Engineer: The target is a DUF309 domain-containing protein from Paenisporosarcina.

Target sequence: MHPLFHPLFVQFVIYFNEHEDFFECHEVLEEYWKEIAPKDKTHPLTAWILLSTGMYHWRRGNFNGAKRSLAKSYDRFHLNGTSAFYEGINFSRLIVNLEQSLESIENNTSFQPFKIQVDSSELSSAILQQPALEALTGDQLIHKHMLRDRSEILNAREEKRRNRH

Starting minibinder sequence: LIKLLAKIQARLAEMQKIDDDDLDEEIDVLYMLIDDFADRYKVIKAATTPEDKEGQAVLKAMEKEFKTLYARFQKIVKEYEAVKAAQ

Modelled complex:
């Protein structure tokens, strides 16, 4: 099976694009990584894992953690730029989005999500056919309610920071 | 929730064994796991009624364990940052 059609990678894309649930992005990718390449810190999957960690921190306003993780993610994507783990997505768009995110983080800009552009029709079909993610939403429903309240607090803190300047 | 706490403990134990100059990646993952645990704990605690004595006892035990783990993590991060700043 092509690496992108593995259920855990398909779940990652859904969590990233549809739910903006970067904690679950990290968890499903780390599970996949441990299955196929345990302890290989240069494996192409680690670029996606670092992206997930960085986006988690950026949403919470941890700009230093976001910068560290996203910068490492950017470097890892370039290290393995032709990997099968990057096929079926628009890699050039992803790199541009990462560069823009890193620039925004350097300027202390509040969280600005982006989507992974899926170019493969086979991956798009796998995403539409993925049923298990709905069964996982029970805990996520409670978590999403909590995340909404935290987003409101974070936005208020960002507005105060900007108004001080 | 219990599984996330065990995962945090296991990763912290592995981080203490690593003789590596660059722990930034692992530290950032641990911060993410710790933050997510704290968020989930708050939600579950708010949803657990005082009459659920078994649930309250589990929550208290988890809070005690989490505070211990967090203190260990903070000590490791402080030591790492001090070494890095000295270079």

Analyst: All the structures and binding outcomes here are predicted, not measured.

Engineer: Is the interaction with the target likely to be reinforced by Leu33→Phe + Val43→Ile in the binder?

Analyst: No, likely left about as is. Both positions lie in helix 2. Leu33 touches target Phe23, and the ring also reaches target His26 and Glu27. Ile43 keeps target Ile142 and adds Met146, while binder Lys7 loses its salt bridge to target Glu30. The extra packing brings no net benefit, so the starting design remains the parent, the best so far.

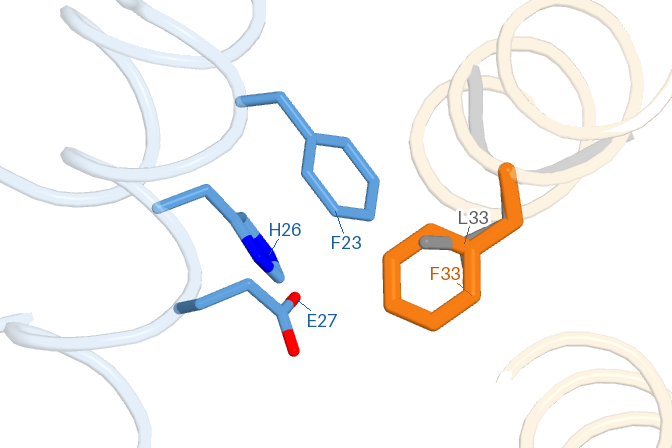
Leu33→Phe beside target Phe23, His26 and Glu27, with the old side chain gray, the new one orange and target residues blue. Only one of the repeated predictions is pictured each time, with dashes for its possible hydrogen bonds; the description keeps to bonds found in a majority of the models.

Engineer: Does Asp28→Trp + Met32→Val render the binder less effective?

Analyst: Yes, far less effective in the prediction. In the parent's helix 2, Asp28 forms a salt bridge with target Arg68 and a backbone hydrogen bond with target His57, while Met32 nestles against target Phe23, His26 and Tyr56. The mutant cannot be placed reliably on the target, and neither replacement can be blamed alone.

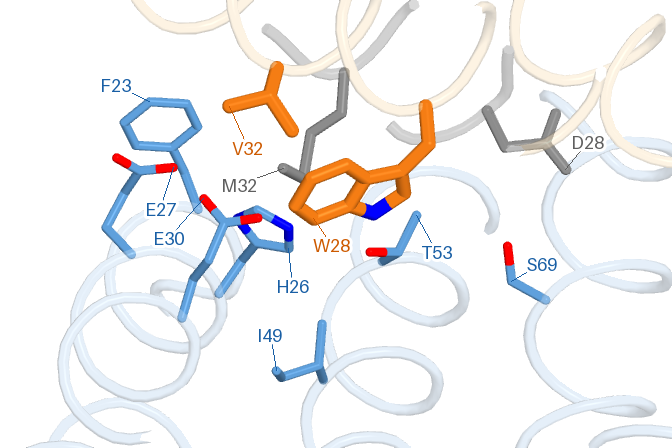
Asp28→Trp + Met32→Val overlaid on the parent's pose, near target Phe23, His26, Thr53 and Ser69.

Engineer: Is the Met32→Phe mutant going to bind the target worse?

Analyst: Yes, it is predicted to bind far worse. No dependable binding arrangement emerges, so there are no new contacts to compare. Both side chains are hydrophobic, but flexible methionine may fit among the target's rings where a rigid phenyl group struggles.

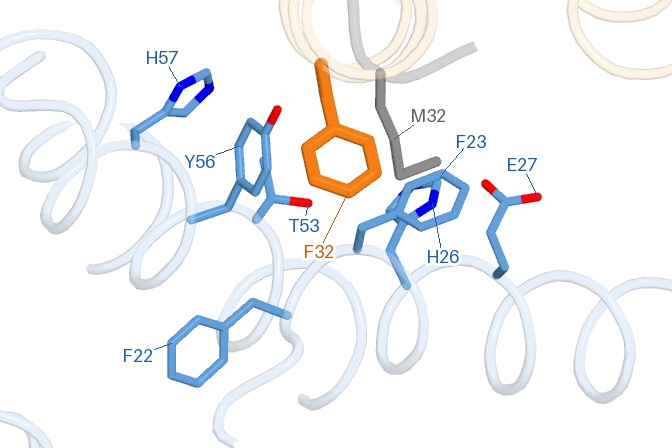
Met32→Phe among target Phe22, Phe23, His26 and Tyr56.

Engineer: What is the net effect on binding when the parent takes Met32→Trp + Asp36→Phe?

Analyst: A large predicted loss. Binder Asp36, a helical turn from Met32, touches target Phe23 and hydrogen-bonds to target Tyr56. With both replaced, the binder's position is uncertain. Crowding and the loss of a polar partner are plausible causes, but they can't be separated.

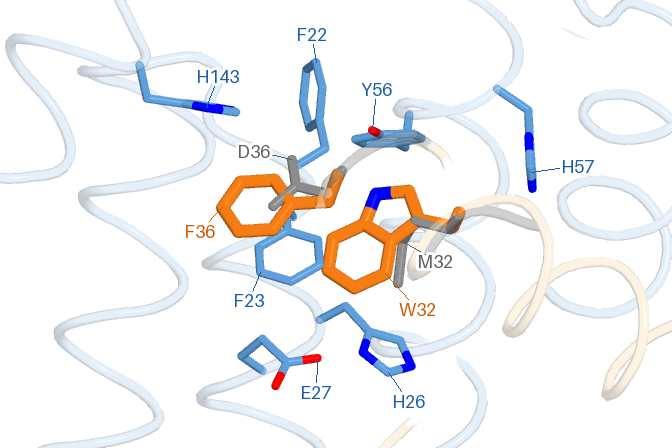
Met32→Trp + Asp36→Phe overlaid on the parent's pose, near target Phe23, His26, Tyr56 and His143.

Engineer: Is the interaction likely to be reinforced by Asp35→Leu + Phe37→Trp?

Analyst: Yes, likely reinforced, and this becomes the parent. In helix 2, Leu35 gives up aspartate's salt bridge to target Arg60 but lies against both that residue and target Tyr56. Binder position 37 has no consistent contact before or after. The binder shifts: its Gln16 meets target Gly65 and Arg68, its Asp21 gains a backbone hydrogen bond with target Lys72, and its Lys7 and Arg11 lose their salt bridges. Leucine may suit the tyrosine ring and arginine's hydrocarbon stem, though Trp37 could contribute indirectly.

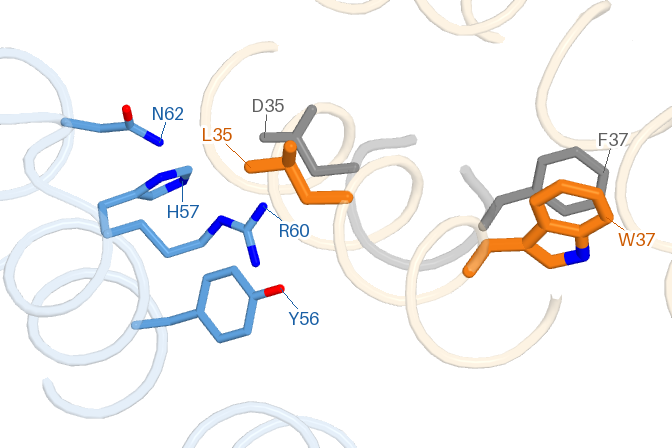
Asp35→Leu + Phe37→Trp with target Tyr56, His57, Arg60 and Asn62.

Engineer: Does Asp21→Glu + Met62→Ser make the binder less effective?

Analyst: Yes, less effective as modelled. Glu21, in helix 2, preserves the backbone hydrogen bond with target Lys72. In helix 3, the small, polar serine loses methionine's contact with target His145, which binder Arg40 picks up while losing its salt bridge to target Glu24. Binder Val43 and Ile44 also leave target Leu141. Reduced hydrophobic packing may be the cost.

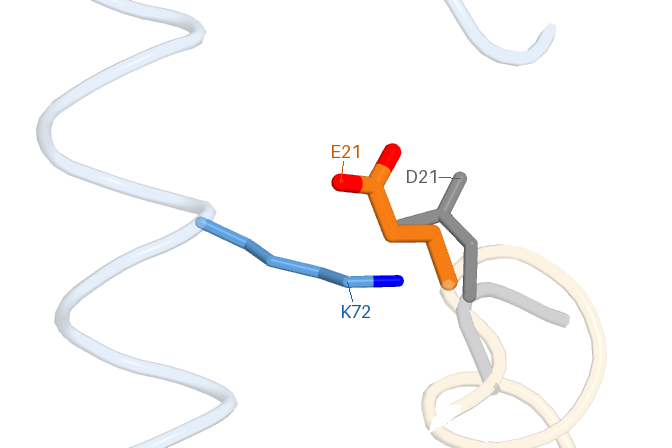
Asp21→Glu beside target Lys72.

Engineer: Is the Lys17→Asn + Glu54→Asp mutant going to bind worse?

Analyst: Yes, far worse by prediction. Lys17, in helix 1, only grazes target Asn64 and Arg68, whereas asparagine rests against that arginine. In helix 3, Asp54 trades target Met146 for Leu154 and a salt bridge with Arg157. The binder moves, and its Gln16 loses target Gly65 and Arg68. The new contacts apparently fail to repay that disruption.

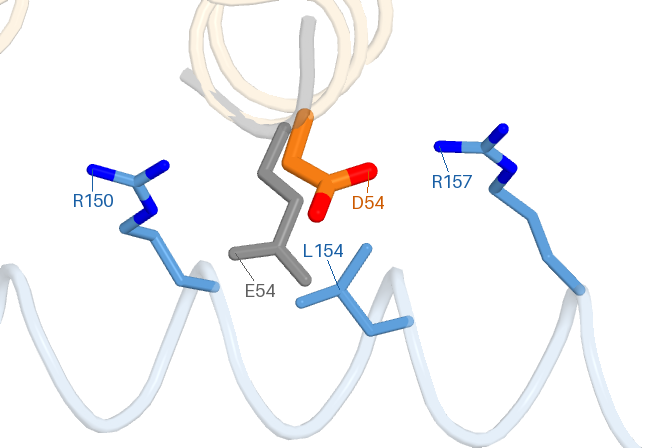
Glu54→Asp with target Arg150, Leu154 and Arg157.

Engineer: What is the net effect of altering the parent with Leu33→Tyr + Val43→Ile?

Analyst: A net gain in predicted binding, and both replacements carry forward. Tyr33 keeps leucine's contact with target Phe23, extends to target His26 and Glu27, and hydrogen-bonds to that glutamate. Ile43 touches target Leu141 just as valine does. Since the Phe33 and Ile43 pairing is about neutral, tyrosine's hydroxyl is a plausible source of the gain, but the parents differ, so this isn't a clean comparison.

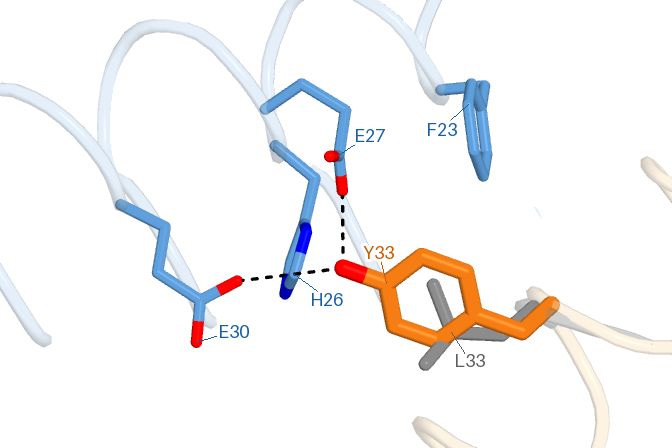
Leu33→Tyr with target Phe23, His26, Glu27 and Glu30.

Engineer: Is Ile18→Val + Leu35→Phe likely to reinforce the interaction?

Analyst: No, likely to undermine it severely. Ile18, in a binder loop, has a backbone hydrogen bond with target Arg68, which valine merely brushes. Phe35 keeps target Arg60 but loses Tyr56, and the binder settles differently. The ring may be too bulky, or the shorter loop residue may loosen the fit.

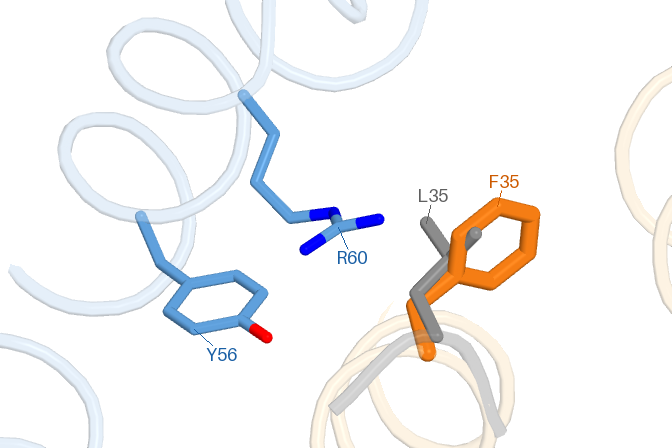
Leu35→Phe beside target Tyr56 and Arg60.

Engineer: Does Ala47→Ile render the binder less effective?

Analyst: Yes, it is expected to be less effective. Either side chain at this helix 2 position touches target Gly138, but with isoleucine, binder Glu54 and Val58 lose target Met146 and His145, respectively. A larger, branched residue may hold the neighbouring surfaces apart.

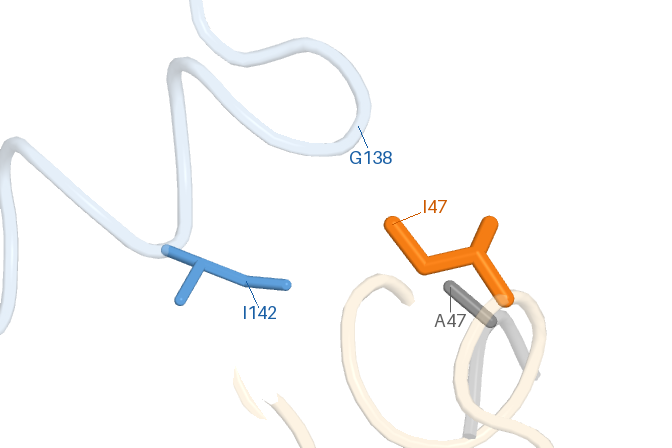
Ala47→Ile near target Gly138 and Ile142.

Engineer: Will the Ile44→Phe mutant bind the target worse?

Analyst: Yes, worse as computed. Ile44, in helix 2, touches target Leu141 and Ile142, while phenylalanine keeps only the latter. Binder Arg40 and Ile43 also move from target Leu141 to Ile142, and binder Tyr33 loses target His26. The flat ring seems a poorer match for this aliphatic patch.

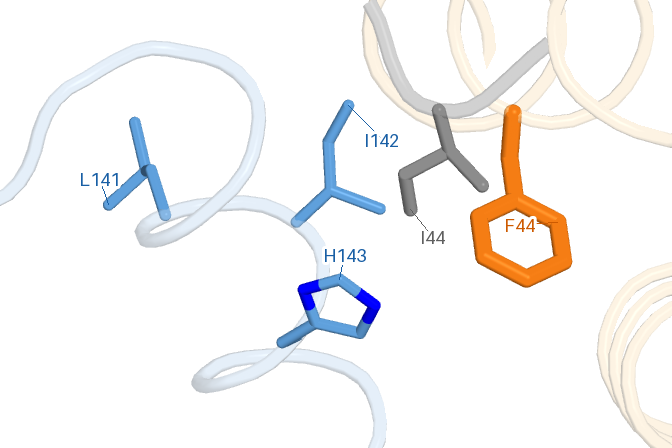
Ile44→Phe with target Leu141, Ile142 and His143.

Engineer: What is the net effect of Leu35→Met + Ile44→Val?

Analyst: A net loss in modelled binding. Met35 retains target Arg60 but drops Tyr56, and Val44 retains target Ile142 but drops Leu141. New salt bridges, from binder Asp22 and Glu25 to target Lys41 and Arg157, don't rescue it. Both replacements are hydrophobic, which suggests that shape matters at one or both sites.

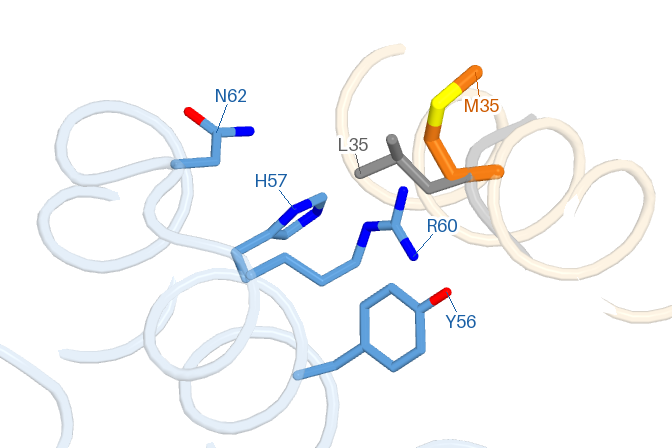
Leu35→Met with target Tyr56, His57, Arg60 and Asn62.

Engineer: Is the interaction likely to be reinforced by Glu25→Trp + Asp36→Leu?

Analyst: No, likely undermined by a wide margin. Glu25, in helix 2, forms salt bridges with target Lys72 and Arg76. Tryptophan forfeits them and lies against target Trp33, Lys41, Thr46, Ile49 and Leu50. Binder Leu36 still touches target Phe23 but lacks the backbone hydrogen bond with Tyr56, and the whole binder shifts. Added hydrophobic surface appears a poor substitute for those polar interactions.

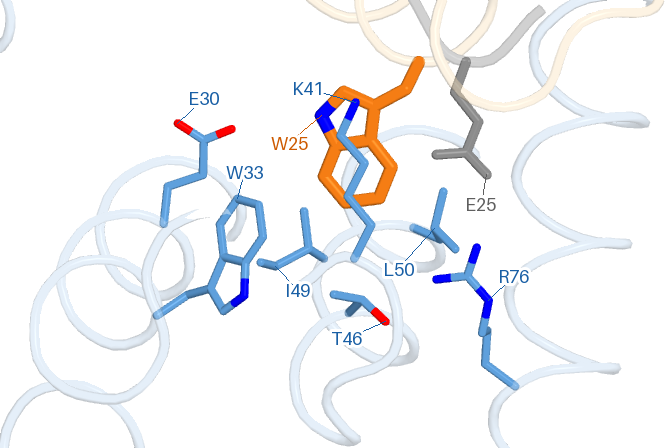
Glu25→Trp among target Trp33, Lys41, Thr46, Ile49, Leu50 and Arg76.

Engineer: Does Ala47→Val + Met62→Tyr leave the binder less effective?

Analyst: Yes, less effective in the prediction. Val47 loses alanine's contact with target Gly138, and Tyr62 loses methionine's with target His145. Binder Ile44, Glu54 and Val58 also shed contacts along that stretch of the target. The region may tolerate extra bulk poorly, though either replacement could be responsible.

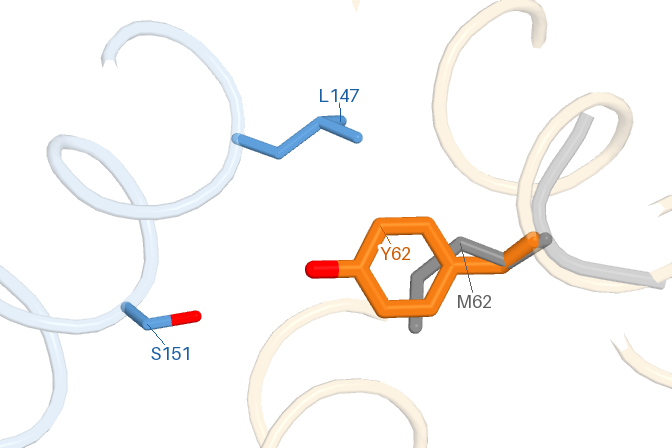
Met62→Tyr with target Leu147 and Ser151.

Engineer: Is the Tyr31→Leu + Arg40→Tyr mutant going to bind worse?

Analyst: Yes, it is predicted to bind worse. In helix 2, Leu31 keeps target His57 but loses Asn62. Binder Arg40 touches target Leu141 and sits near the similarly charged target Arg148, whereas Tyr40 finds no lasting partner. The binder shifts, losing its Ile18 hydrogen bond with target Arg68 and further packing against target Leu141. Any relief of charge repulsion seems outweighed.

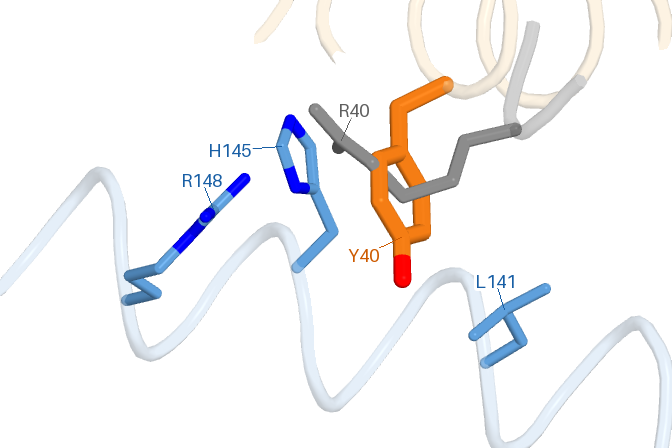
Arg40→Tyr near target Leu141, His145 and Arg148.

Engineer: What is the net effect when the parent takes Asp24→Gly?

Analyst: A net gain in predicted binding, making this the parent. Asp24, in helix 2, forms salt bridges with target Arg68 and Lys72. Glycine instead makes a backbone hydrogen bond with that arginine, while binder Glu25 loses its packing against target Lys72 and its salt bridge to Arg76. Glycine usually costs helix stability, so the gain is unexpected. Removing the side chain may let target Arg68 approach the backbone more closely.

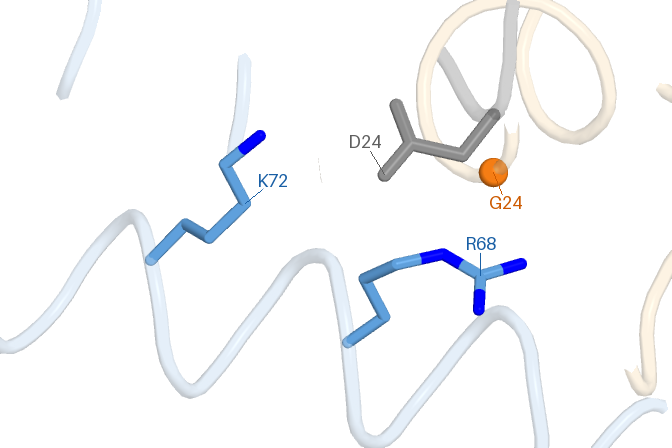
Asp24→Gly beside target Arg68 and Lys72.

Engineer: Is Gln16→Leu likely to reinforce the interaction?

Analyst: No, likely to undermine it greatly. This helix 1 position keeps its backbone hydrogen bond with target Arg68, but leucine loses the contact with target Gly65. A slender, polar amide may fit there better than a branched hydrocarbon, although the contacts hardly explain the size of the loss.

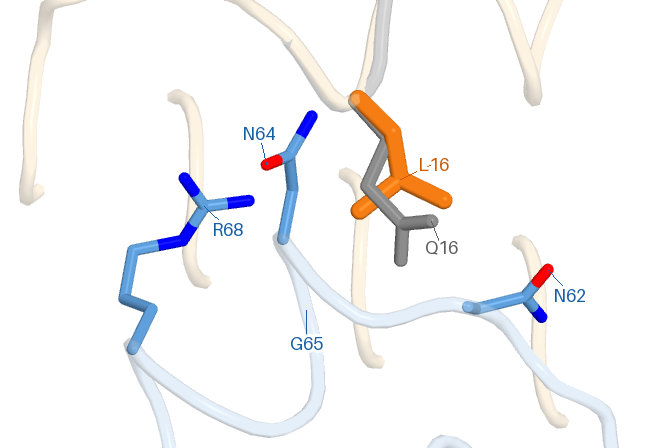
Gln16→Leu with target Asn62, Asn64, Gly65 and Arg68.

Engineer: Does Met32→Phe render this parent less effective?

Analyst: Yes, less effective as modelled. This time the ring has a defined position, touching target Phe23, His26 and Tyr56 just as methionine does, and binder Gln16 adds target Asn64. Those contacts don't explain the decline, but phenylalanine falling short in two different parents suggests a preference for methionine's flexibility.

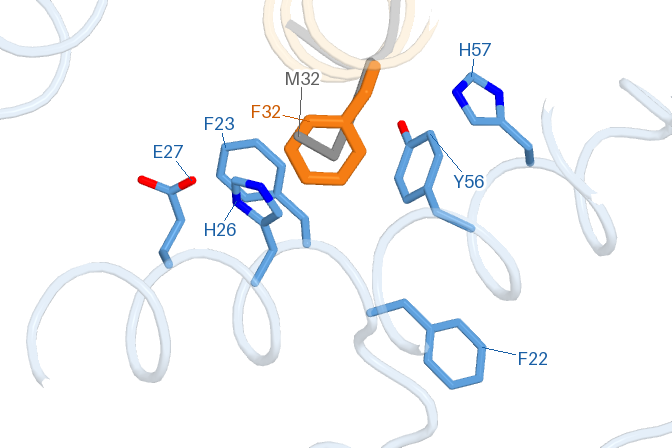
Met32→Phe with target Phe23, His26, Tyr56 and His57.

Engineer: Which design comes out best overall?

Analyst: The one carrying Asp24→Gly + Leu33→Tyr + Asp35→Leu + Phe37→Trp + Val43→Ile. It is predicted to bind far better than the starting design, and its interface is modelled with confidence.

Its sequence: LIKLLAKIQARLAEMQKIDDDDLGEEIDVLYMYILDWADRYKIIKAATTPEDKEGQAVLKAMEKEFKTLYARFQKIVKEYEAVKAAQ

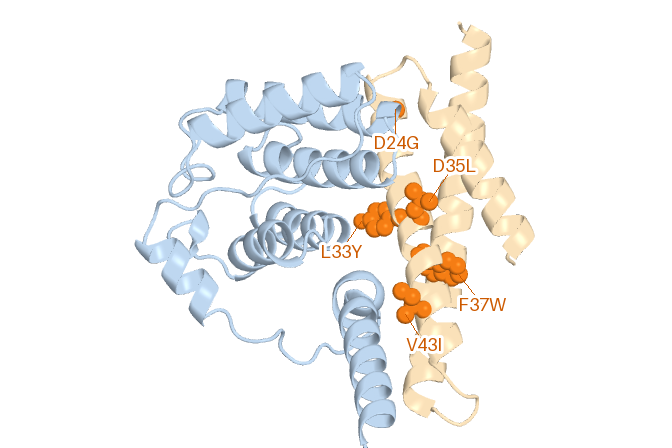
The whole final complex, with the target pale blue, the binder pale orange and side chains that differ from the start as orange spheres.

Engineer: What does this target want from a binder?

Analyst: The predictions favor an interface carried mainly by helix 2, with a closely fitted hydrophobic centre. That means flexible Met32 against target Phe23, His26 and Tyr56, Tyr33 offering a ring and a hydrogen bond to target Glu27, and Leu35 against target Tyr56 and Arg60. The support for Tyr33 and Leu35 comes only from paired replacements.

Around that centre, the favored design keeps acidic Glu25, Asp28 and Asp39 opposite target Lys72, Arg68 and Arg60, respectively. Its Tyr31 meets target His57, and its Asp36 meets target Phe23 and Tyr56. Single replacements support polar Gln16 and tiny Gly24, which join binder Ile18 in making backbone hydrogen bonds with target Arg68.

The predictions argue against aromatic rings at binder positions 32 and 44, extra bulk at 47 and leucine at 16. Less directly, they disfavor exchanging Leu35 for phenylalanine or methionine, or making the acids at 25, 28 and 36 hydrophobic. They also caution against adding salt bridges or packing at the expense of the existing fit around target Tyr56, Gly65 and Arg68.